# Substitutions in a nanobody against a Nibrella LytTR family protein

The target was a LytTR family DNA-binding domain-containing protein from Nibrella.

Target sequence: MKIDATIIQIDHLTKILIAHIVMIEGDGNYSHLVTNTNHRHTSSTTLQKFALALPSFIRCHKHTIINPAYIVQINHPKKGLPGSLTLTLSTGALVEVSRRRAGETIQAVADTILYGQFLSDYPLVLLR

Starting nanobody, numbered sequentially along the chain: QVQLVESGGGLVQAGGSLRLSCAVSGRTDDIFMMGWFRQAPGKEREFVAGIIWELDYTYVADSAKGRFTISRDNAKNSVYLQMDSLKPEDTALYYCAALESNNILDLLRPEKFDYWGQGTQVTVSS

This is the structural model for those sequences.
Amino acid sequence: MKIDATIIQIDHLTKILIAHIVMIEGDGNYSHLVTNTNHRHTSSTTLQKFALALPSFIRCHKHTIINPAYIVQINHPKKGLPGSLTLTLSTGALVEVSRRRAGETIQAVADTILYGQFLSDYPLVLLR
Amino acid sequence: QVQLVESGGGLVQAGGSLRLSCAVSGRTDDIFMMGWFRQAPGKEREFVAGIIWELDYTYVADSAKGRFTISRDNAKNSVYLQMDSLKPEDTALYYCAALESNNILDLLRPEKFDYWGQGTQVTVSS
């Protein structure tokens, strides 16, 4: 795996723009990168290595990291009903947040939105 | 249906402290989140701090981090904003607000809040 500020190369044939990665799901031996066009790319790199390489991605589940740019809602279960938090993505996907990670996920997404609000008030082009 | 009454505002010198209270009454079963907002003259209402009622998770805006703390008292149906190390730029009308939506991101969006108090004035002199 090779990575720079904008691109991740998962094998000698496959380069993916980081901004196009919606989420990465691990299955123990492999990681599956899901893009904004709903294409799925399999890598032999572990989810842990992707999480370290992509520190802005939010780990909402044991086997899942999410690009916060695609999160549009955090849904709490209705009062009195059992359930986990879910994320609604701009792609329409719903992703479960594990109960153990609920607090840290809420904090990370809220921080991302407030930081994103700050950046939209000071566009990155003007700051560079 | 839901009434919010703020109290605890006043005049304080820079570096001082105030504790705002928001008493919540009426049909509160559907209240999911609560927040404090403030509005200085000539400015838009801005988020200060919020709390997710059932989870006891709190969030404080960067301008207030380390200085302000939001908390609640379930027995009194009340939410508090402890304001320490106050600065003249904290001078504003402070509003308590309540939200029924279960979308946690709506905490940051004043237009999504269902109920508002009348506000309590905080004035910080230099």

None of these binders was made or assayed; all structures and binding effects are predictions.

## W to L at position 53

This mutant showed essentially unchanged predicted binding. Neither tryptophan nor leucine at this CDR2 position made steady contact with the target, and the starting design remained the parent sequence.

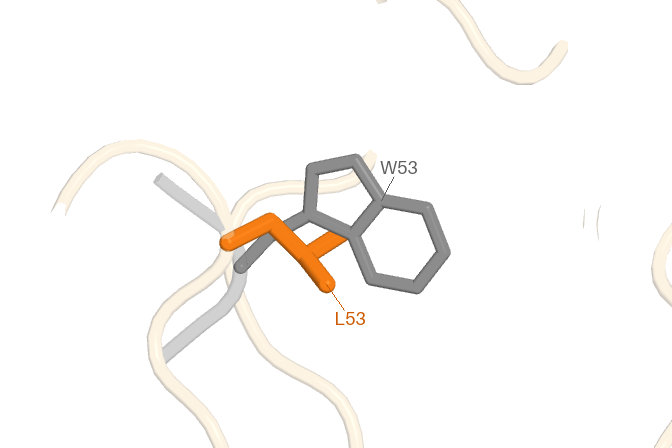
W to L at position 53, with the old side chain gray and the new one orange; target residues, blue in other close-ups, were too distant to draw. Dashes in these pictures mark polar contacts in a single prediction; the description keeps to bonds found in a majority of the models.

## D to E at position 29

The mutant was predicted to bind about as tightly as the parent sequence and was not kept. Both CDR1 residues made a backbone hydrogen bond to target K79, which probably made side-chain length unimportant.

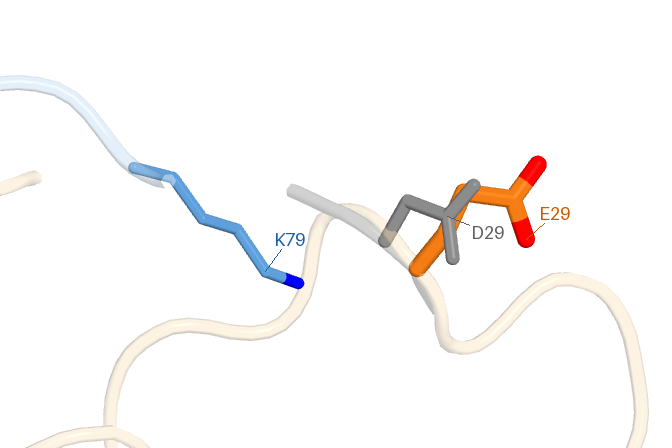
D to E at position 29, beside target K79.

## F to S at position 32, R to S at 109, F to Y at 113

Together, these substitutions left modelled binding about the same and were dropped. In CDR1, F32 had rested against target H76, which serine only grazed; the two CDR3 positions had little or no contact either way. Binder L105 lost target V109, but binder Y57 gained a hydrogen bond to target Q107 and binder I104 reached target H76, possibly compensating.

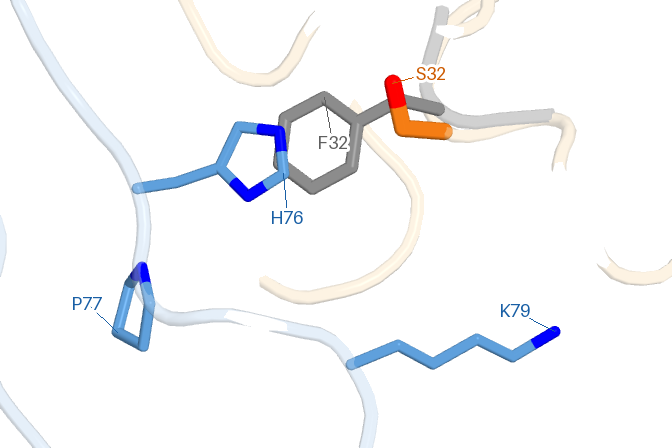
F to S at position 32, with target H76, P77 and K79.

## R to S at position 109

Alone, this substitution was neutral for predicted binding, and the parent sequence stood. Arginine had only brushed target V72, so serine apparently gave up little by making no steady contact.

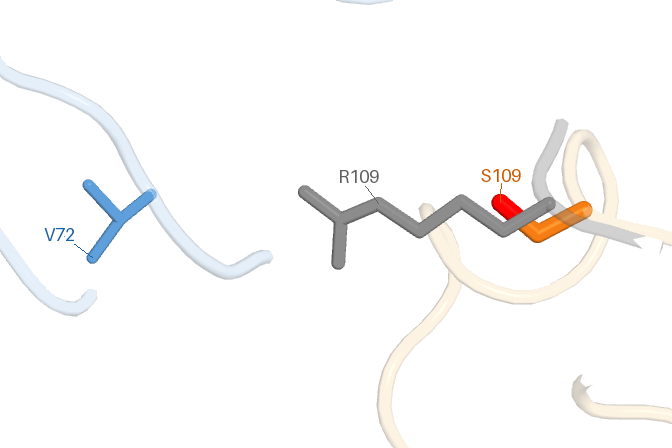
R to S at position 109, near target V72.

## Y to R at position 59

Versus the parent sequence, this CDR2 mutant was predicted to bind about equally well. Tyrosine had lain against target helix residues Q107, A110, D111 and L114, hydrogen-bonding to D111. In a shifted pose, arginine formed a salt bridge with that aspartate, which may have offset the lost packing. Y59 was retained.

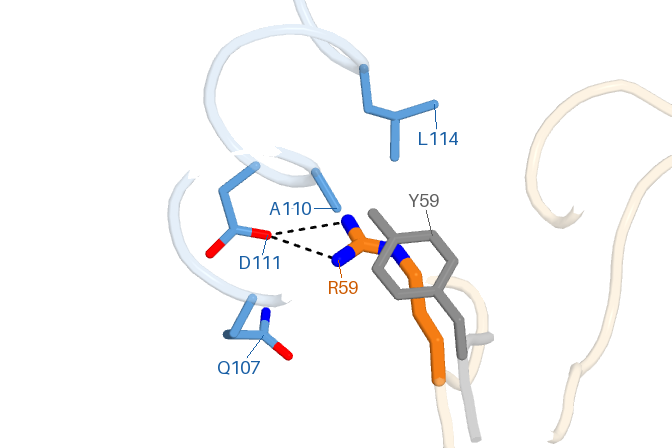
Y to R at position 59, with target Q107, A110, D111 and L114.

## F to L at position 32, I to Y at 104, L to G at 105

The predicted outcome was a large loss of affinity, and the mutant was discarded. Binder F32 had contacted target H76, while in CDR3, I104 had covered target I74, L85 and I106, and L105 had met target Q73, I74, V109 and I113. The mutant could not be placed reliably. Crowding by tyrosine or lost hydrophobic contact at glycine were plausible causes, but neither was isolated.

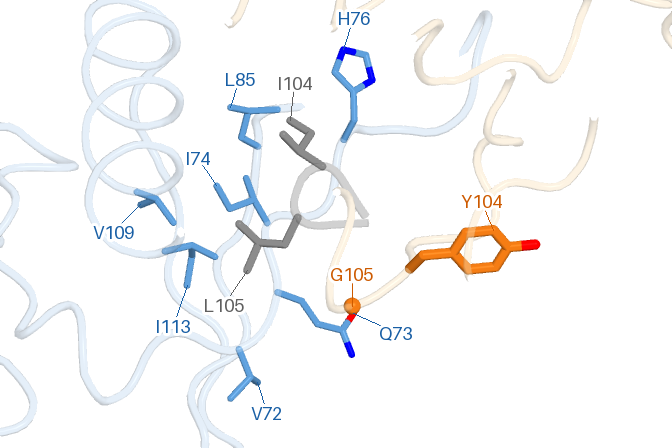
I to Y at position 104 and L to G at 105, overlaid on the earlier pose near target I74, L85, V109 and I113.

## I to L at position 52

This mutant showed better predicted binding and became the parent sequence. Isoleucine in CDR2 had scarcely reached target I106, whereas leucine settled against target H76. Binder I104 also gained contact with that histidine, although binder N102 lost a hydrogen bond to its backbone. Moving the side chain's branch point probably improved the fit against this target loop.

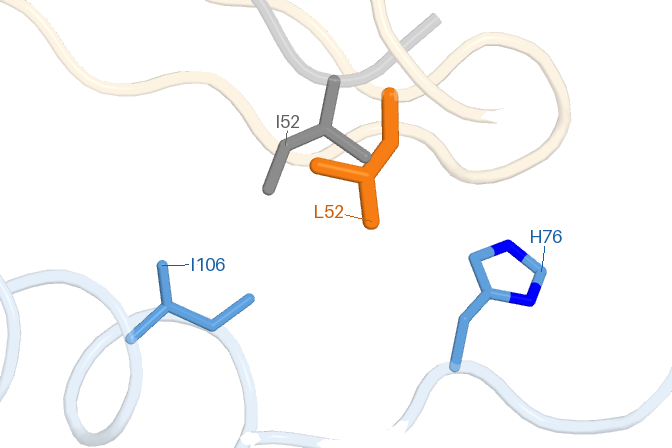
I to L at position 52, with target H76 and I106.

## F to W at position 32, Y to T at 59, N to E at 103

The mutant was expected to bind far less tightly than the parent sequence and was set aside. Binder F32 had touched target H76 and K79, and binder Y59 had covered the helix around target D111. In CDR3, N103 had leaned on target Q73 and hydrogen-bonded to the target I74 backbone. No dependable pose emerged to show which disturbance mattered.

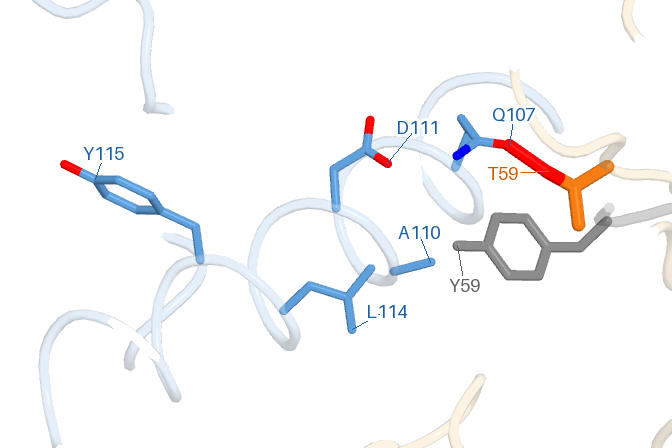
Y to T at position 59, with target Q107, A110, D111, L114 and Y115.

## F to G at position 32, L to I at 52, Y to F at 57

This combination showed sharply reduced binding in the prediction and was not kept. Glycine gave up the ring's packing against target H76 and K79, while isoleucine still met H76. In CDR2, F57 kept target G103 and I106 but lost A102. New contacts, including a salt bridge from binder D29 to target K79, apparently did not compensate. No single substitution could be blamed.

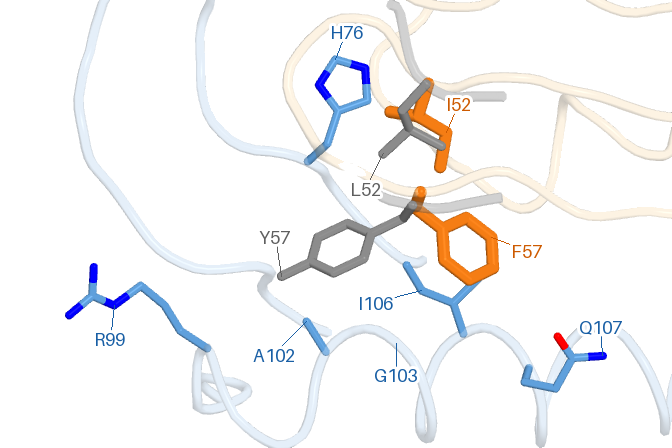
Y to F at position 57 and L to I at 52, with target H76, A102, G103 and I106.

## F to N at position 32, W to L at 53, D to G at 56

These substitutions were a major downgrade to predicted binding and were dropped. The smaller, polar N32 only skimmed target H76 and K79, and binder D29 and I31 lost their backbone hydrogen bonds to that lysine. Positions 53 and 56 made little or no contact before or after. A loosened CDR1 was one possible cause, though glycine could also have made CDR2 more flexible.

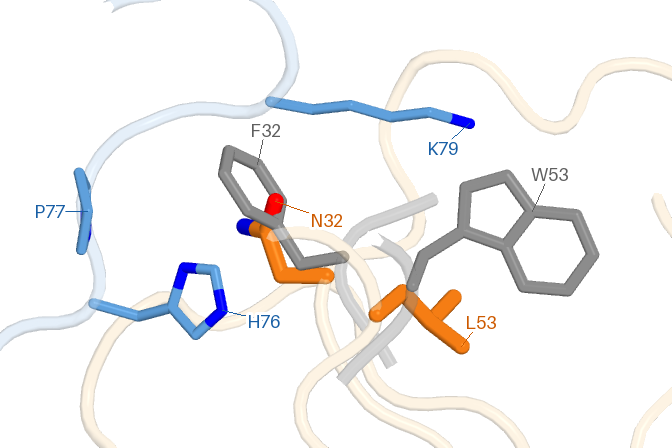
F to N at position 32 and W to L at 53, with target H76, P77 and K79.

## E to T at position 54

Versus the parent sequence, this CDR2 mutant was modelled to bind worse, so E54 stayed. Glutamate had rested against target K79, whose positive charge probably suited it; threonine hydrogen-bonded to target H76 instead. In the binder framework, D62 also lost target Y115, and K65 lost its salt bridge to target D111.

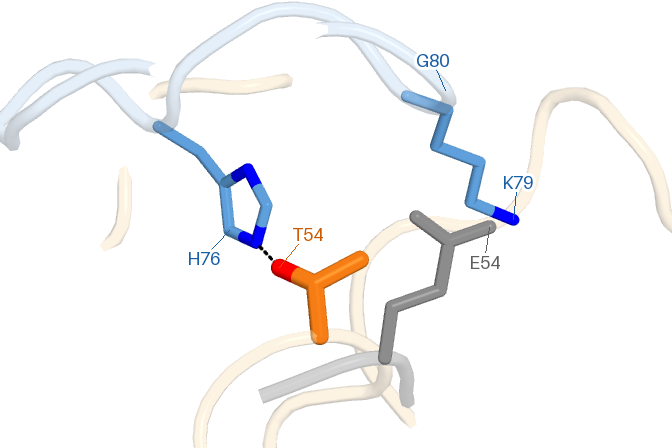
E to T at position 54, with target H76, K79 and G80.

## Y to E at position 59

The prediction was a loss of affinity, and Y59 again stayed. Glutamate replaced the ring's broad helix contact and hydrogen bond with a glancing touch on target Q107. Unlike arginine, it could offer no compensating salt bridge to target D111 and may have been repelled.

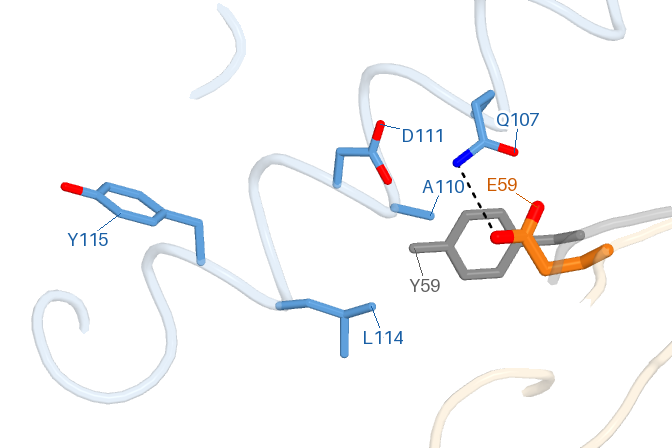
Y to E at position 59, with target Q107, A110, D111, L114 and Y115.

## I to V at position 104

This CDR3 mutant showed better computed binding and became the parent sequence. Valine preserved the backbone pairing with target I74 and the packing against target I74 and I106, but let go of H76 and L85. Binder E54 gained a hydrogen bond to the target G80 backbone. The smaller side chain may have eased crowding, though the contacts did not clearly explain the gain.

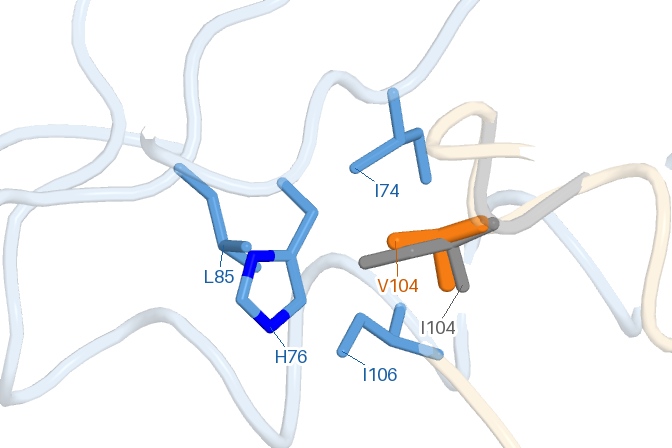
I to V at position 104, with target I74, H76, L85 and I106.

## L to R at position 105, L to F at 108, F to Y at 113

The mutant was predicted to bind more tightly than the parent sequence, and all three CDR3 substitutions were carried forward. The pose shifted, with binder position 105 leaving target Q73, I74, V109 and I113 to lie against target F118, an aromatic partner that can suit arginine. Binder F108 kept leucine's contacts with target A110, I113 and L114, while binder position 113 still made no steady contact.

CDR1 lost contacts with target K79, but binder F32, E54 and Y57 gained target I74, H76 and L85, respectively. This mutant alone could not separate the three contributions.

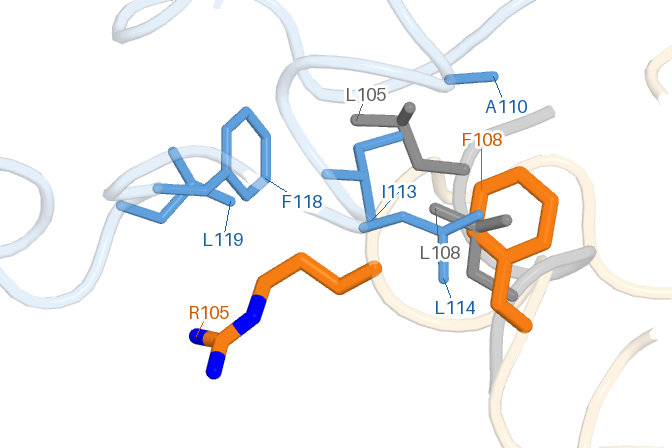
L to R at position 105 and L to F at 108, with the old binder overlaid on the new pose near target A110, I113, L114 and F118.

## R to L at position 105

This reversion showed greatly reduced predicted binding, so R105 stayed. The pose shifted again as leucine abandoned target F118 for I74, V109 and I113. CDR1 regained its backbone hydrogen bonds to target K79, but binder F32, Y57 and T58 lost target I74, L85 and Q107, respectively. Arginine therefore appeared to support the preferred pose, at least alongside binder F108 and Y113.

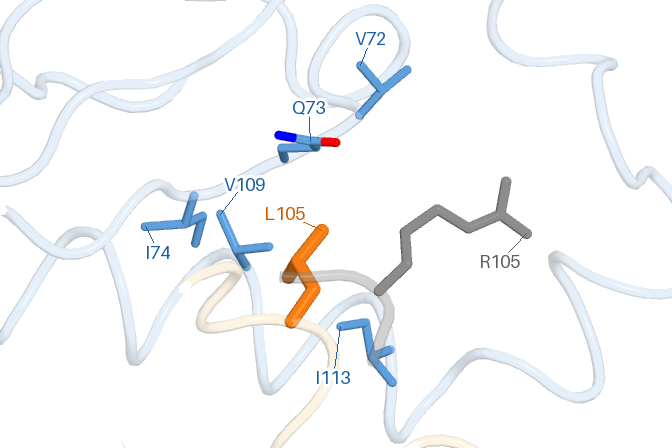
R to L at position 105, with the old binder overlaid on the new pose near target I74, V109 and I113.

## Final design and what the predictions favored

The best design carried L52, V104, R105, F108 and Y113. It was predicted to bind far better than the start, with a confidently modelled interface.

Final sequence: QVQLVESGGGLVQAGGSLRLSCAVSGRTDDIFMMGWFRQAPGKEREFVAGILWELDYTYVADSAKGRFTISRDNAKNSVYLQMDSLKPEDTALYYCAALESNNVRDLFRPEKYDYWGQGTQVTVSS

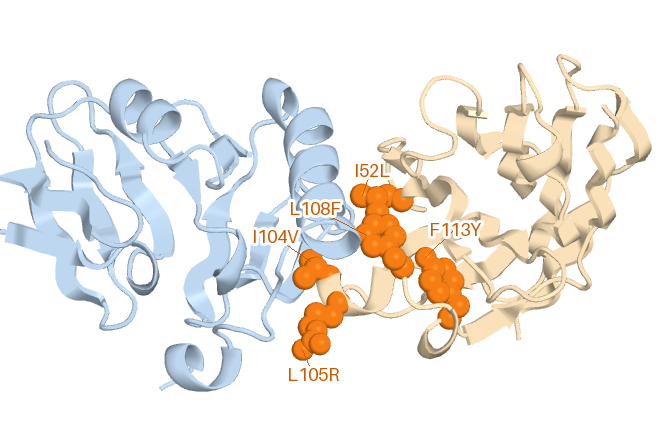
The final complex, with the target pale blue, the binder pale orange and side chains differing from the start as orange spheres.

Along the target strand, the predictions favored backbone pairing, from binder N102 to target I74 and from binder V104 to target V72. Compact, hydrophobic valine suited position 104 better than isoleucine. Around the strand and adjoining loop, binder F32 covered target I74 and H76, binder E54 met target H76, and binder L55 met target P77 and L85.

Along the target helix, the favored design used hydrophobic and aromatic side chains: binder L52 and Y57 at target I106, and binder Y59 and F108 at target A110 and L114. Target D111 took a hydrogen bond from binder Y59 and a salt bridge from binder K65. Beyond the helix, arginine at binder position 105 reached target F118 and was strongly preferred to leucine in the final background.

The predictions argued against glutamate at binder position 59 and threonine at 54. They also disfavored several combinations that altered binder F32 along with other residues, although one containing S32 was tolerated, so that ring was never shown to be essential.